Engineer: The target is homoserine kinase: MTVTDDQLARLLAPLGEVAAAGPLDGGMFASTYRVDLTDGRRCVVKVTSADTSRLLRYEHGILGTEEEVYRRAADRPDLLMPRVVHSDFSREVVDGDALVVSFLDGDVWNALPPLDDAATAQVRHDLGAFMARLHTVTGESFGYPAQASGLSAPTWPEAFGRMVEALLADAETWGVVLPADALRGALADHHDALAEVTVPALVHTDLWPGNLFLSPDASSALRLSGVIDTERSLWGDPLYELAGADQLGLGPVPPALLAGYRDAGGRLPVAEPWFASPVPGEIRPDGGAPDGRDVVGRARPGASTLGAGDVRLLLYRAYLSALLVTEVAPRDYQGEWVQGYRDTAAGNLRVLLDQLSR

The starting design is an 88-residue minibinder: MSVEDRFRRAAEALERLRDSGPSRARYLGYRAELLQIAADNPEELGLTPDEAASKFAAPDDPDGFSLSPMEVIRRAREIVDELERRER

Folding the sequences together gives this model.
């Protein structure tokens, strides 16, 4: 979908005249533009496609979710988010929803030259502190907030259960085979762990370096200065943030990130040793299940030996792995990278479900 | 195609993706391929199993959690450069 210059001018007419406009990177189902107004304001315009036929259930209405998150952050500059300048969900100018936000200064982390170890640790510490601050924002119910998705509920086990069932239905629709009985069994077996989550915290879910801006401080050290792309946010368990920040990762969370979370006054309801060290003899699952090399030589710990928070992290990683397998078909991913993506996600899912069953 | 050629090709593709503004999915896919090749074939890449397991990790991030695309590309290039040096 391409938004014309005339359409951009009409979308922004309530704000003023457009001095310059140009495309930014676009997503699968949205277009993004940099727009400068004649009064000096710098804006980003995000426009969704009217065609929702290839959306997974959780993706319905997510531009509205993005608007809601930015509005809740408006009086919290420590959340480093753009401000909402305008929105147009009328579909009168473009055949899609439109959101206009302020432009953030800084550089996107994933496009910068490699940081040295000390700088990386500082940025991870900043990210952990950001997560702790974000998780102090609480909602009224759990799950995805967009009404169009139908994935919210009064309790976390109900909301997460709806998320899983919607994903399984999506998989059926798109001909994607998932271990549905094992995933449902894991939810049933670990309902009590999920039920420990009683406060719906705001979770971004997608805090990878492509959504993070860095800027120099007074000492020229790079610091986290901006966070974008909140459209996949949900109200739920802070631990989901860890899974969302590296959606194909199965290893421990970096100590610098955990230190940042703690230093900002947050507490993660998990046993830290699981995150701090590999279990001796555990096989790294970075290519799938224990392969023909050694299926029983180094096993990850079974859920029956873990605390409730660690079990919840396994569940969230399993859900995200299943989601990544499922999205390949509706997004019609093409290229030599797709096999690695799908196979790793499917392998991770098998490993996680095995852990959850023990 | 040889393991070295598969690895080199994936590393080059990821490098080109950086220049064009990579998506999370494509970044994760190429990262997954590089990690899998290294984990399955350490000796062909001139690595011990422990070296292969840690190559895409930082001292405080052993599984490469939140590595930037540039850091993944740099580490992959180190392996490719060493393979090319040995082939001379």
């Amino acid at each position: 979908m391409t938004v014309t210059d005339d359409q951009l001018a009409r979308l922004l007419a309530p704000l003023g005249e457009v001095a310059a406009a140009g495309p930014l990177d676009g997503g699968m189902f949205a277009s993004t533009y940099r727009v400068d107004l004649t009064d000096g304001r710098r804006c980003v315009v995000k426009v969704t496609s009217a065609d929702t036929s290839r959306l997974l259930r959780y993706e319905h209405g997510i531009l509205g979710t993005e608007e809601e998150v930015y509005r809740r952050a408006a009086d919290r500059p420590d959340l480093l988010m753009p401000r909402v300048v305008h929105s147009d969900f009328s579909r009168e100018v473009v055949d899609g929803d439109a959101l206009v936000v302020s432009f953030l200064d800084g550089d996107v982390w994933n496009a910068l030259p490699p940081l040295d170890d000390a700088a990386t640790a500082q940025v991870r510490h900043d990210l952990g502190a950001f997560m702790a601050r974000l998780h102090t924002v609480t909602g009224e119910s759990f799950g995805y907030p967009a009404q169009a998705s139908g994935l919210s509920a009064p309790t976390w086990p109900e909301a997460f259960g709806r998320m899983v069932e919607a994903l399984l239905a999506d998989a059926e629709t798109w001909g994607v085979v998932l271990p549905a009985d094992a995933l449902r069994g894991a939810l049933a077996d670990h309902h009590d762990a999920l039920a420990e989550v009683t406060v719906p915290a705001l979770v971004h879910t997608d805090l990878w370096p492509g959504n993070l801006f860095l800027s120099p401080d007074a000492s020229s050290a790079l610091r986290l200065s901006g966070v974008i792309d909140t459209e996949r946010s949900l109200w739920g368990d802070p631990l989901y943030e860890l899974a969302g920040a590296d959606q194909l990762g199965l290893g421990p969370v970096p100590p610098a990130l955990l230190a940042g979370y703690r230093d900002a006054g947050g507490r993660l309801p998990v046993a830290e040793p699981w995150f701090a060290s590999p279990v001796p003899g555990e096989i790294r699952p970075d290519g799938g299940a224990p392969d023909g090399r050694d299926v029983v030589g180094r096993a990850r710990p079974g859920a029956s030996t873990l605390g409730a928070g660690d079990v919840r992290l396994l569940l969230y990683r399993a859900y995200l792995s299943a989601l990544l397998v499922t999205e390949v078909a509706p997004r019609d991913y093409q290229g030599e990278w797709v096999q690695g993506y799908r196979d790793t996600a499917a392998g991770n899912l098998r490993v996680l479900l095995d852990q959850l069953s023990r | 195609m040889s393991v070295e050629d598969r690895f080199r090709r994936a590393a080059e593709a990821l490098e080109r993706l950086r220049d064009s503004g990579p998506s999370r999915a494509r970044y994760l896919g190429y990262r997954a391929e590089l990690l899998q090749i290294a984990a399955d074939n350490p000796e062909e890449l001139g690595l011990t199993p422990d070296e292969a397991a840690s190559k895409f990790a930082a001292p405080d991030d052993p599984d490469g959690f939140s590595l930037s695309p540039m850091e993944v590309i740099r580490r992959a290039r180190e392996i490719v450069d060493e393979l090319e040096r040995r082939e001379r």

How does it sit?

Analyst: All structures and binding outcomes here are computed predictions, with nothing measured in an assay. On the binder's helix 2, Arg24 forms a salt bridge with target Asp206, while Ala25, Arg26, Leu28 and Tyr30 lie against an aromatic patch made of target Tyr333, Trp337 and Tyr341. A binder loop sets Phe65 against target Ala245, Asp246 and Pro254, and helix 4 meets the target around Asn110 and Pro114.

Engineer: What does G64K/F65I do?

Analyst: This variant is predicted to bind far more weakly than the start. In the binder loop, Lys64 gains a salt bridge to target Asp117, but Ile65 loses the phenylalanine's contact with target Ala245 and its backbone hydrogen bond to target Arg124. The binder shifts. Losing either glycine's flexibility or the aromatic ring could be responsible.

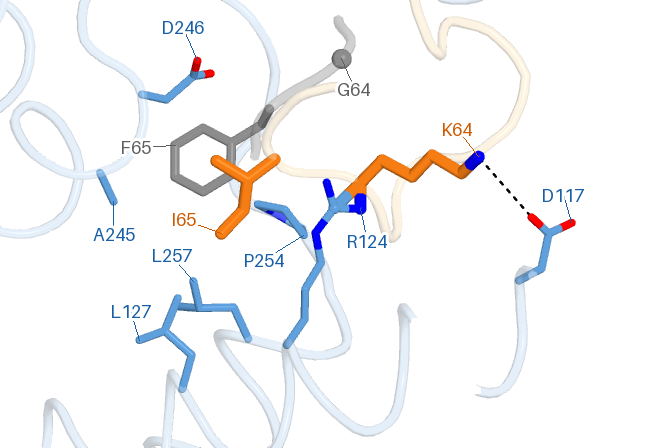
G64K/F65I near target Asp117, Arg124 and Pro254, with old side chains gray, new ones orange and target residues blue. Throughout, dashed lines are the polar contacts of just the one model drawn; a bond that most other predictions lack is treated as absent in the text.

Engineer: And R24L/A39I, in helix 2?

Analyst: Predicted binding is weaker. Binder Leu24 still touches target Trp208 and Gln247, but cannot supply arginine's salt bridge to Asp206 or hydrogen bond to Gln247, and the pose moves. Binder position 39 has no steady contact either way, so I suspect the lost arginine, though the swaps are not separated.

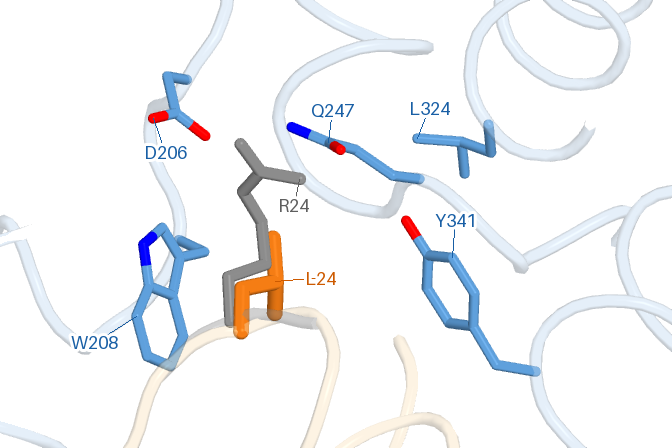
R24L beside target Asp206, Trp208 and Gln247.

Engineer: How about A32H alone?

Analyst: It is expected to bind much more weakly. Binder Ala32 rests against target Gly340, and with histidine no reliable arrangement emerges. Alanine facing glycine lets helices approach closely, probably leaving no room for a ring.

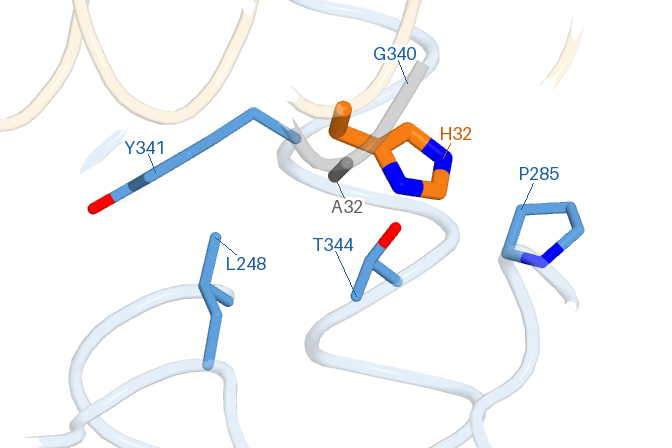
A32H with target Gly340, Tyr341 and Thr344.

Engineer: What happens with A25I?

Analyst: Modelled binding is far weaker. Binder Ala25 nestles among target Tyr333, Trp337 and Tyr341, whereas the isoleucine variant cannot be placed with confidence. Although aromatic surfaces suit hydrophobic groups, this spot seems too tight for a branched one.

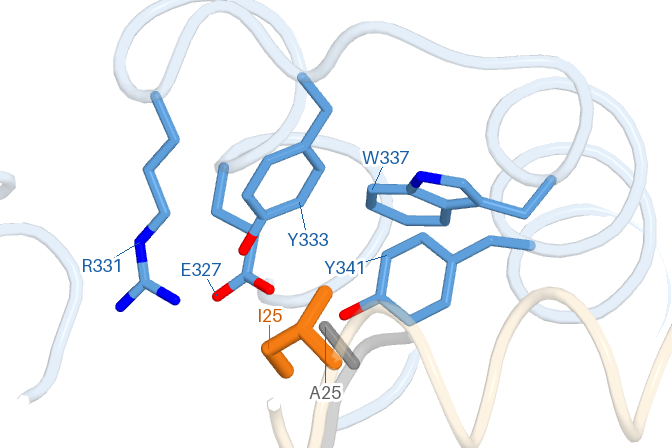
A25I among target Tyr333, Trp337 and Tyr341.

Engineer: And R24A/Y30H?

Analyst: That pair is predicted to bind more weakly. Binder Ala24 retains target Trp208 but loses Asp206 and Gln247, while binder His30 retains target Trp337 but loses Glu336. The pose shifts, bringing binder Glu33 near the like-charged target Glu336. Either swap could contribute, and the start remains the best design so far.

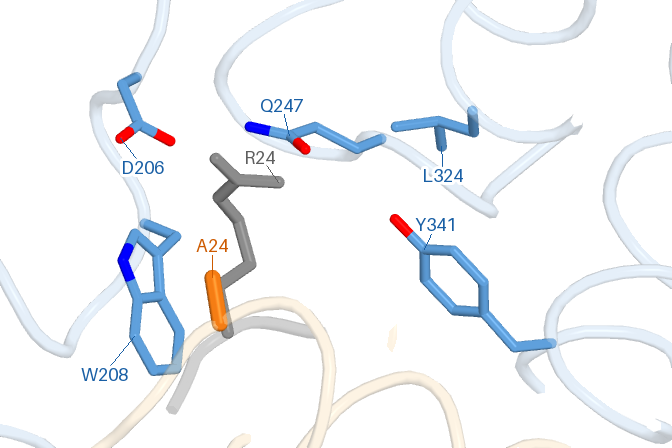
R24A near target Asp206, Trp208 and Gln247.

Engineer: What about R24W/M70F?

Analyst: Binding is computed to be far weaker. Originally, binder Arg24 pairs with target Asp206, and binder Met70 lies along target Leu112, Pro113 and Pro114. The variant has no trustworthy pose, so I cannot distinguish the cost of lost charge from that of rigid bulk at either site.

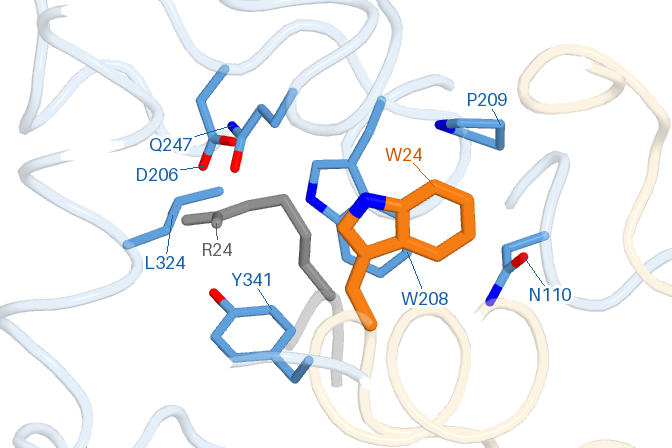
R24W with target Asp206, Trp208 and Gln247.

Engineer: How does L35D fare?

Analyst: It is predicted to bind more tightly, and is carried forward as the best design so far. Neither residue at this helix 2 position makes a steady target contact. Elsewhere, binder Ser66 gains a hydrogen bond to the backbone of target Ala245, while binder Asp60 loses its salt bridge to target Arg124. These contacts do not clearly explain the gain.

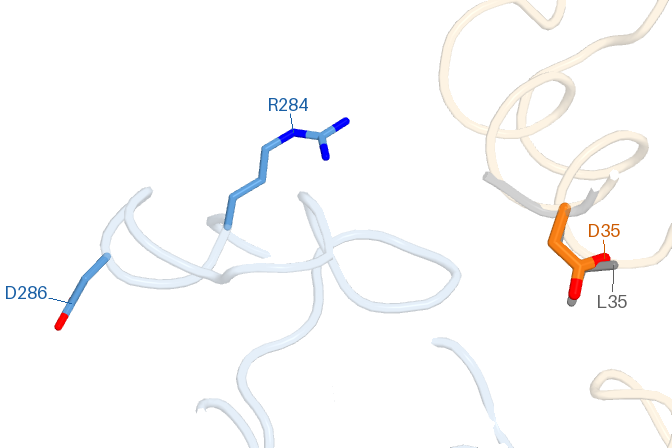
L35D with target Arg284 and Asp286.

Engineer: What does adding S23W/A58T do?

Analyst: It weakens predicted binding. Binder Trp23 leans on target Trp208, which serine only grazed, and binder Thr58 loses alanine's faint contact with target Asp117. The binder moves, its Tyr27 leaving target Trp208 and its Arg24 no longer resting against target Gln247. The new ring may displace useful neighbouring contacts.

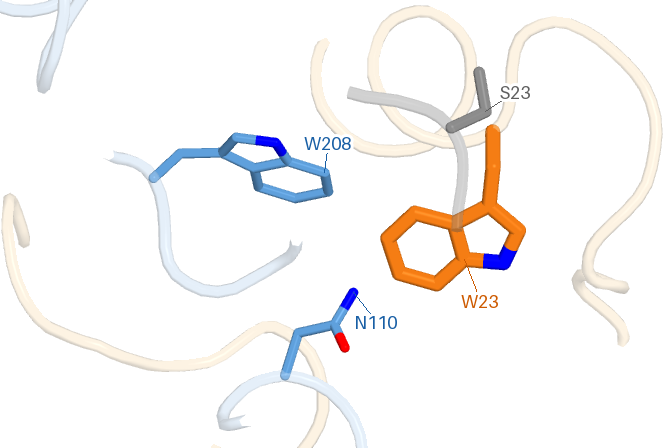
S23W with target Asn110 and Trp208.

Engineer: And A53L, in helix 3?

Analyst: Predicted binding is about the same. Binder Ala53 has no steady partner, and leucine merely brushes target Ile283, probably too lightly to matter. The swap is not kept.

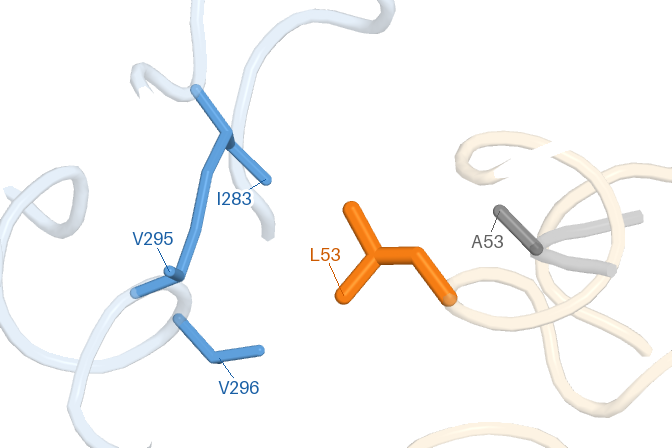
A53L with target Ile283, Val295 and Val296.

Engineer: What comes of F65Y?

Analyst: It is expected to bind about as tightly, so phenylalanine stays. Binder Tyr65 preserves the backbone hydrogen bond to target Arg124 and adds a bond to the backbone of target Leu242, while trading target Ala245 and Leu257 for Val253. Binder Asp63 loses its hydrogen bond to target Gly251. Gains and losses may cancel.

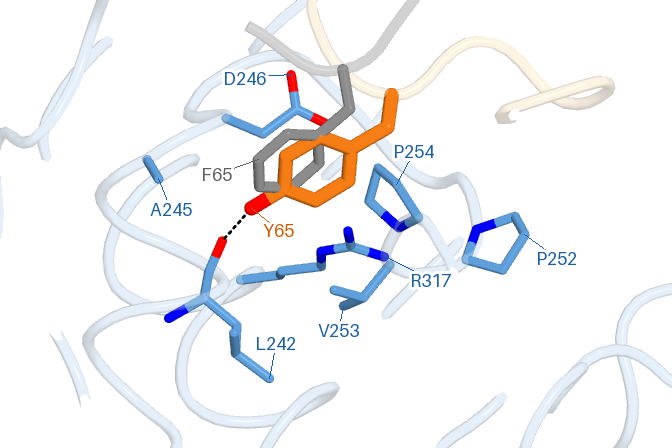
F65Y among target Leu242, Asp246, Val253 and Pro254.

Engineer: How about G29Q?

Analyst: Predicted binding weakens sharply. Binder Gly29, in helix 2, skims target Trp337, Gly340 and Tyr341, and glutamine leaves no dependable pose. Having no side chain here may be what lets the helix settle close.

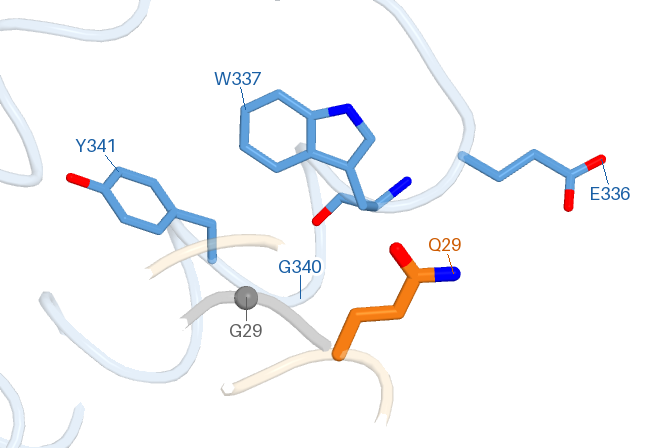
G29Q with target Trp337, Gly340 and Tyr341.

Engineer: And S20R/R26Y?

Analyst: Computed binding is essentially unchanged. Binder position 20 only grazes target Asp25 with either residue, and binder Tyr26 lies against target Trp337 as arginine did. That suggests either side chain can cover the ring. Neither swap is kept.

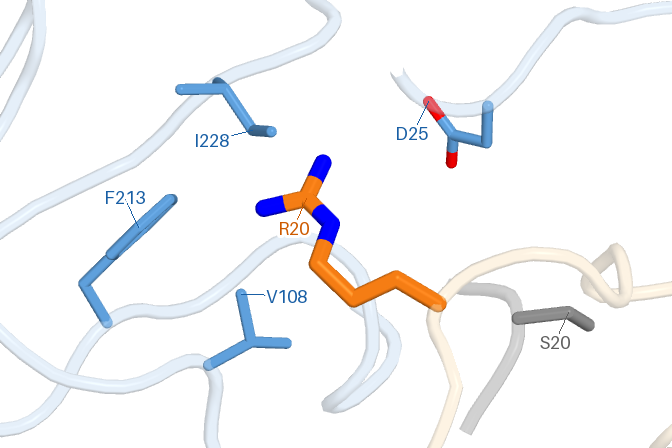
S20R near target Asp25, with the old binder laid onto the new pose.

Engineer: What about E33L/P69I?

Analyst: This variant is predicted to bind far more tightly, and both swaps join L35D in the best design so far. Binder Leu33 rests against target Glu336, which glutamate hardly reached, plausibly replacing charge repulsion with packing. In helix 4, binder Ile69 keeps proline's contact with target Asn110 and adds a backbone hydrogen bond to it; unlike proline, isoleucine has a backbone NH to donate. Neither swap can be credited alone.

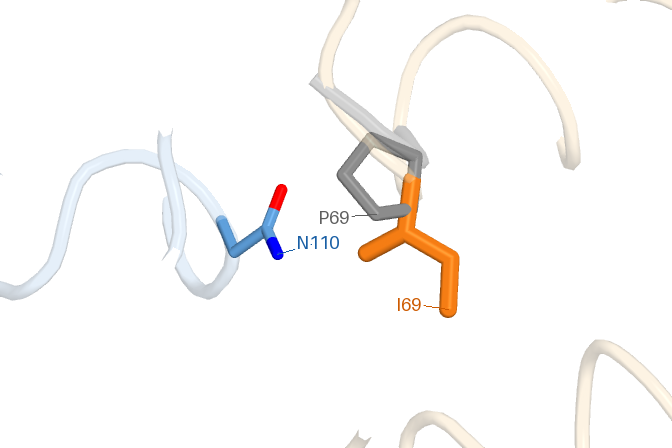
P69I beside target Asn110.

Engineer: From there, what does R9N/G29M do?

Analyst: The prediction is much weaker binding. Binder Asn9, in helix 1, loses arginine's salt bridge to target Glu336. Binder Met29 reaches target Tyr333, Trp337 and Tyr341, but the pose changes, and binder Ala25 and Arg26 lose contacts with that patch. Methionine may wedge the helix away, though the lost salt bridge could also matter.

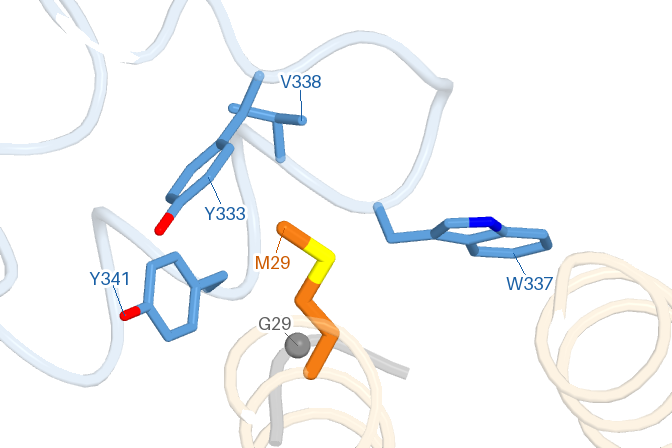
G29M among target Tyr333, Trp337 and Tyr341.

Engineer: And Y30V/A39N?

Analyst: It is modelled to bind more weakly. Binder Val30 touches target Trp337 but lacks tyrosine's reach to Glu336. Binder position 39 just brushes target Arg293 before and after, making the lost ring the likelier, though unproven, cause.

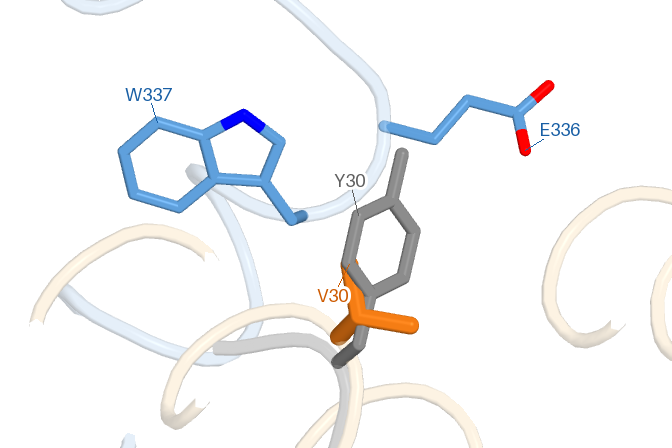
Y30V beside target Glu336 and Trp337.

Engineer: How does G29N fare?

Analyst: It is predicted to bind far more weakly. Where binder Gly29 sat by target Trp337 and Tyr341, asparagine yields no convincing placement. Together with the glutamine and methionine variants, this suggests a shortage of space, whatever the polarity.

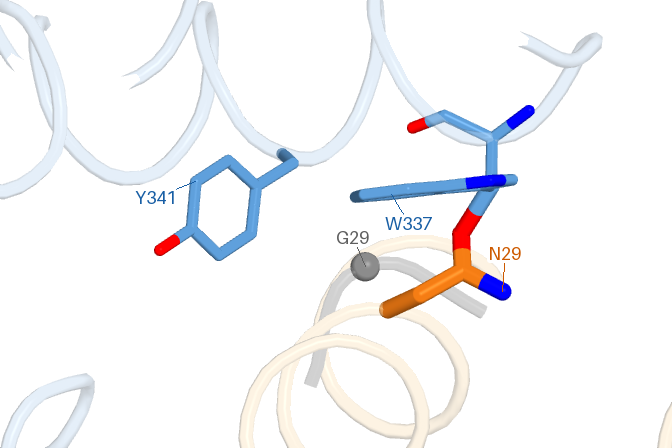
G29N with target Trp337 and Tyr341.

Engineer: Which design is best overall?

Analyst: The one carrying E33L/L35D/P69I, which has a confidently modelled interface and is predicted to bind far more tightly than the start: MSVEDRFRRAAEALERLRDSGPSRARYLGYRALLDQIAADNPEELGLTPDEAASKFAAPDDPDGFSLSIMEVIRRAREIVDELERRER

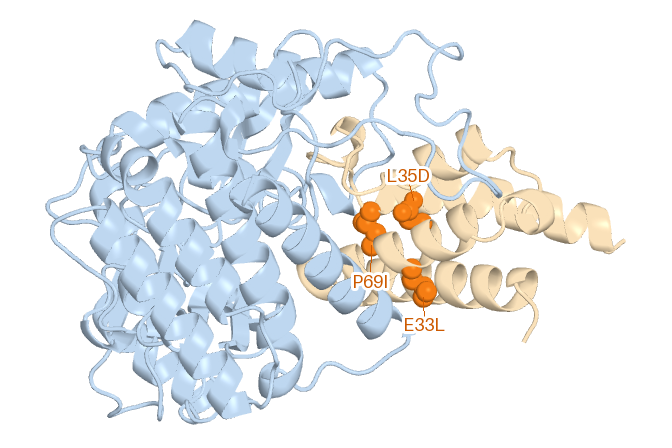
The whole final complex, with the target pale blue, the binder pale orange and the side chains of E33L/L35D/P69I as orange spheres.

Engineer: So what does this target want from a binder?

Analyst: The predictions favor a helix 2 that fits closely against the target's Tyr333 to Tyr341 stretch, with tiny binder residues at Ala25, Gly29 and Ala32 and larger ones alongside at Leu28 and Tyr30. They favor binder Arg24 for target Asp206 and Gln247. Around target Glu336, the best design offers a positive Arg9 and a neutral Leu33.

In the binder loop, position 65 appears to suit an aromatic ring, either phenylalanine or tyrosine. On helix 4, binder Ile69 bonds through its backbone to target Asn110, and binder Met70 covers target Leu112 and Pro114. Binder Asp35 is favored over leucine for unclear reasons.

The predictions argue most strongly against added bulk at binder positions 25, 29 and 32. They also discourage replacing binder Arg24 or shrinking Tyr30, although that evidence comes from paired swaps, and warn against gaining a contact at the price of moving helix 2 off its existing partners.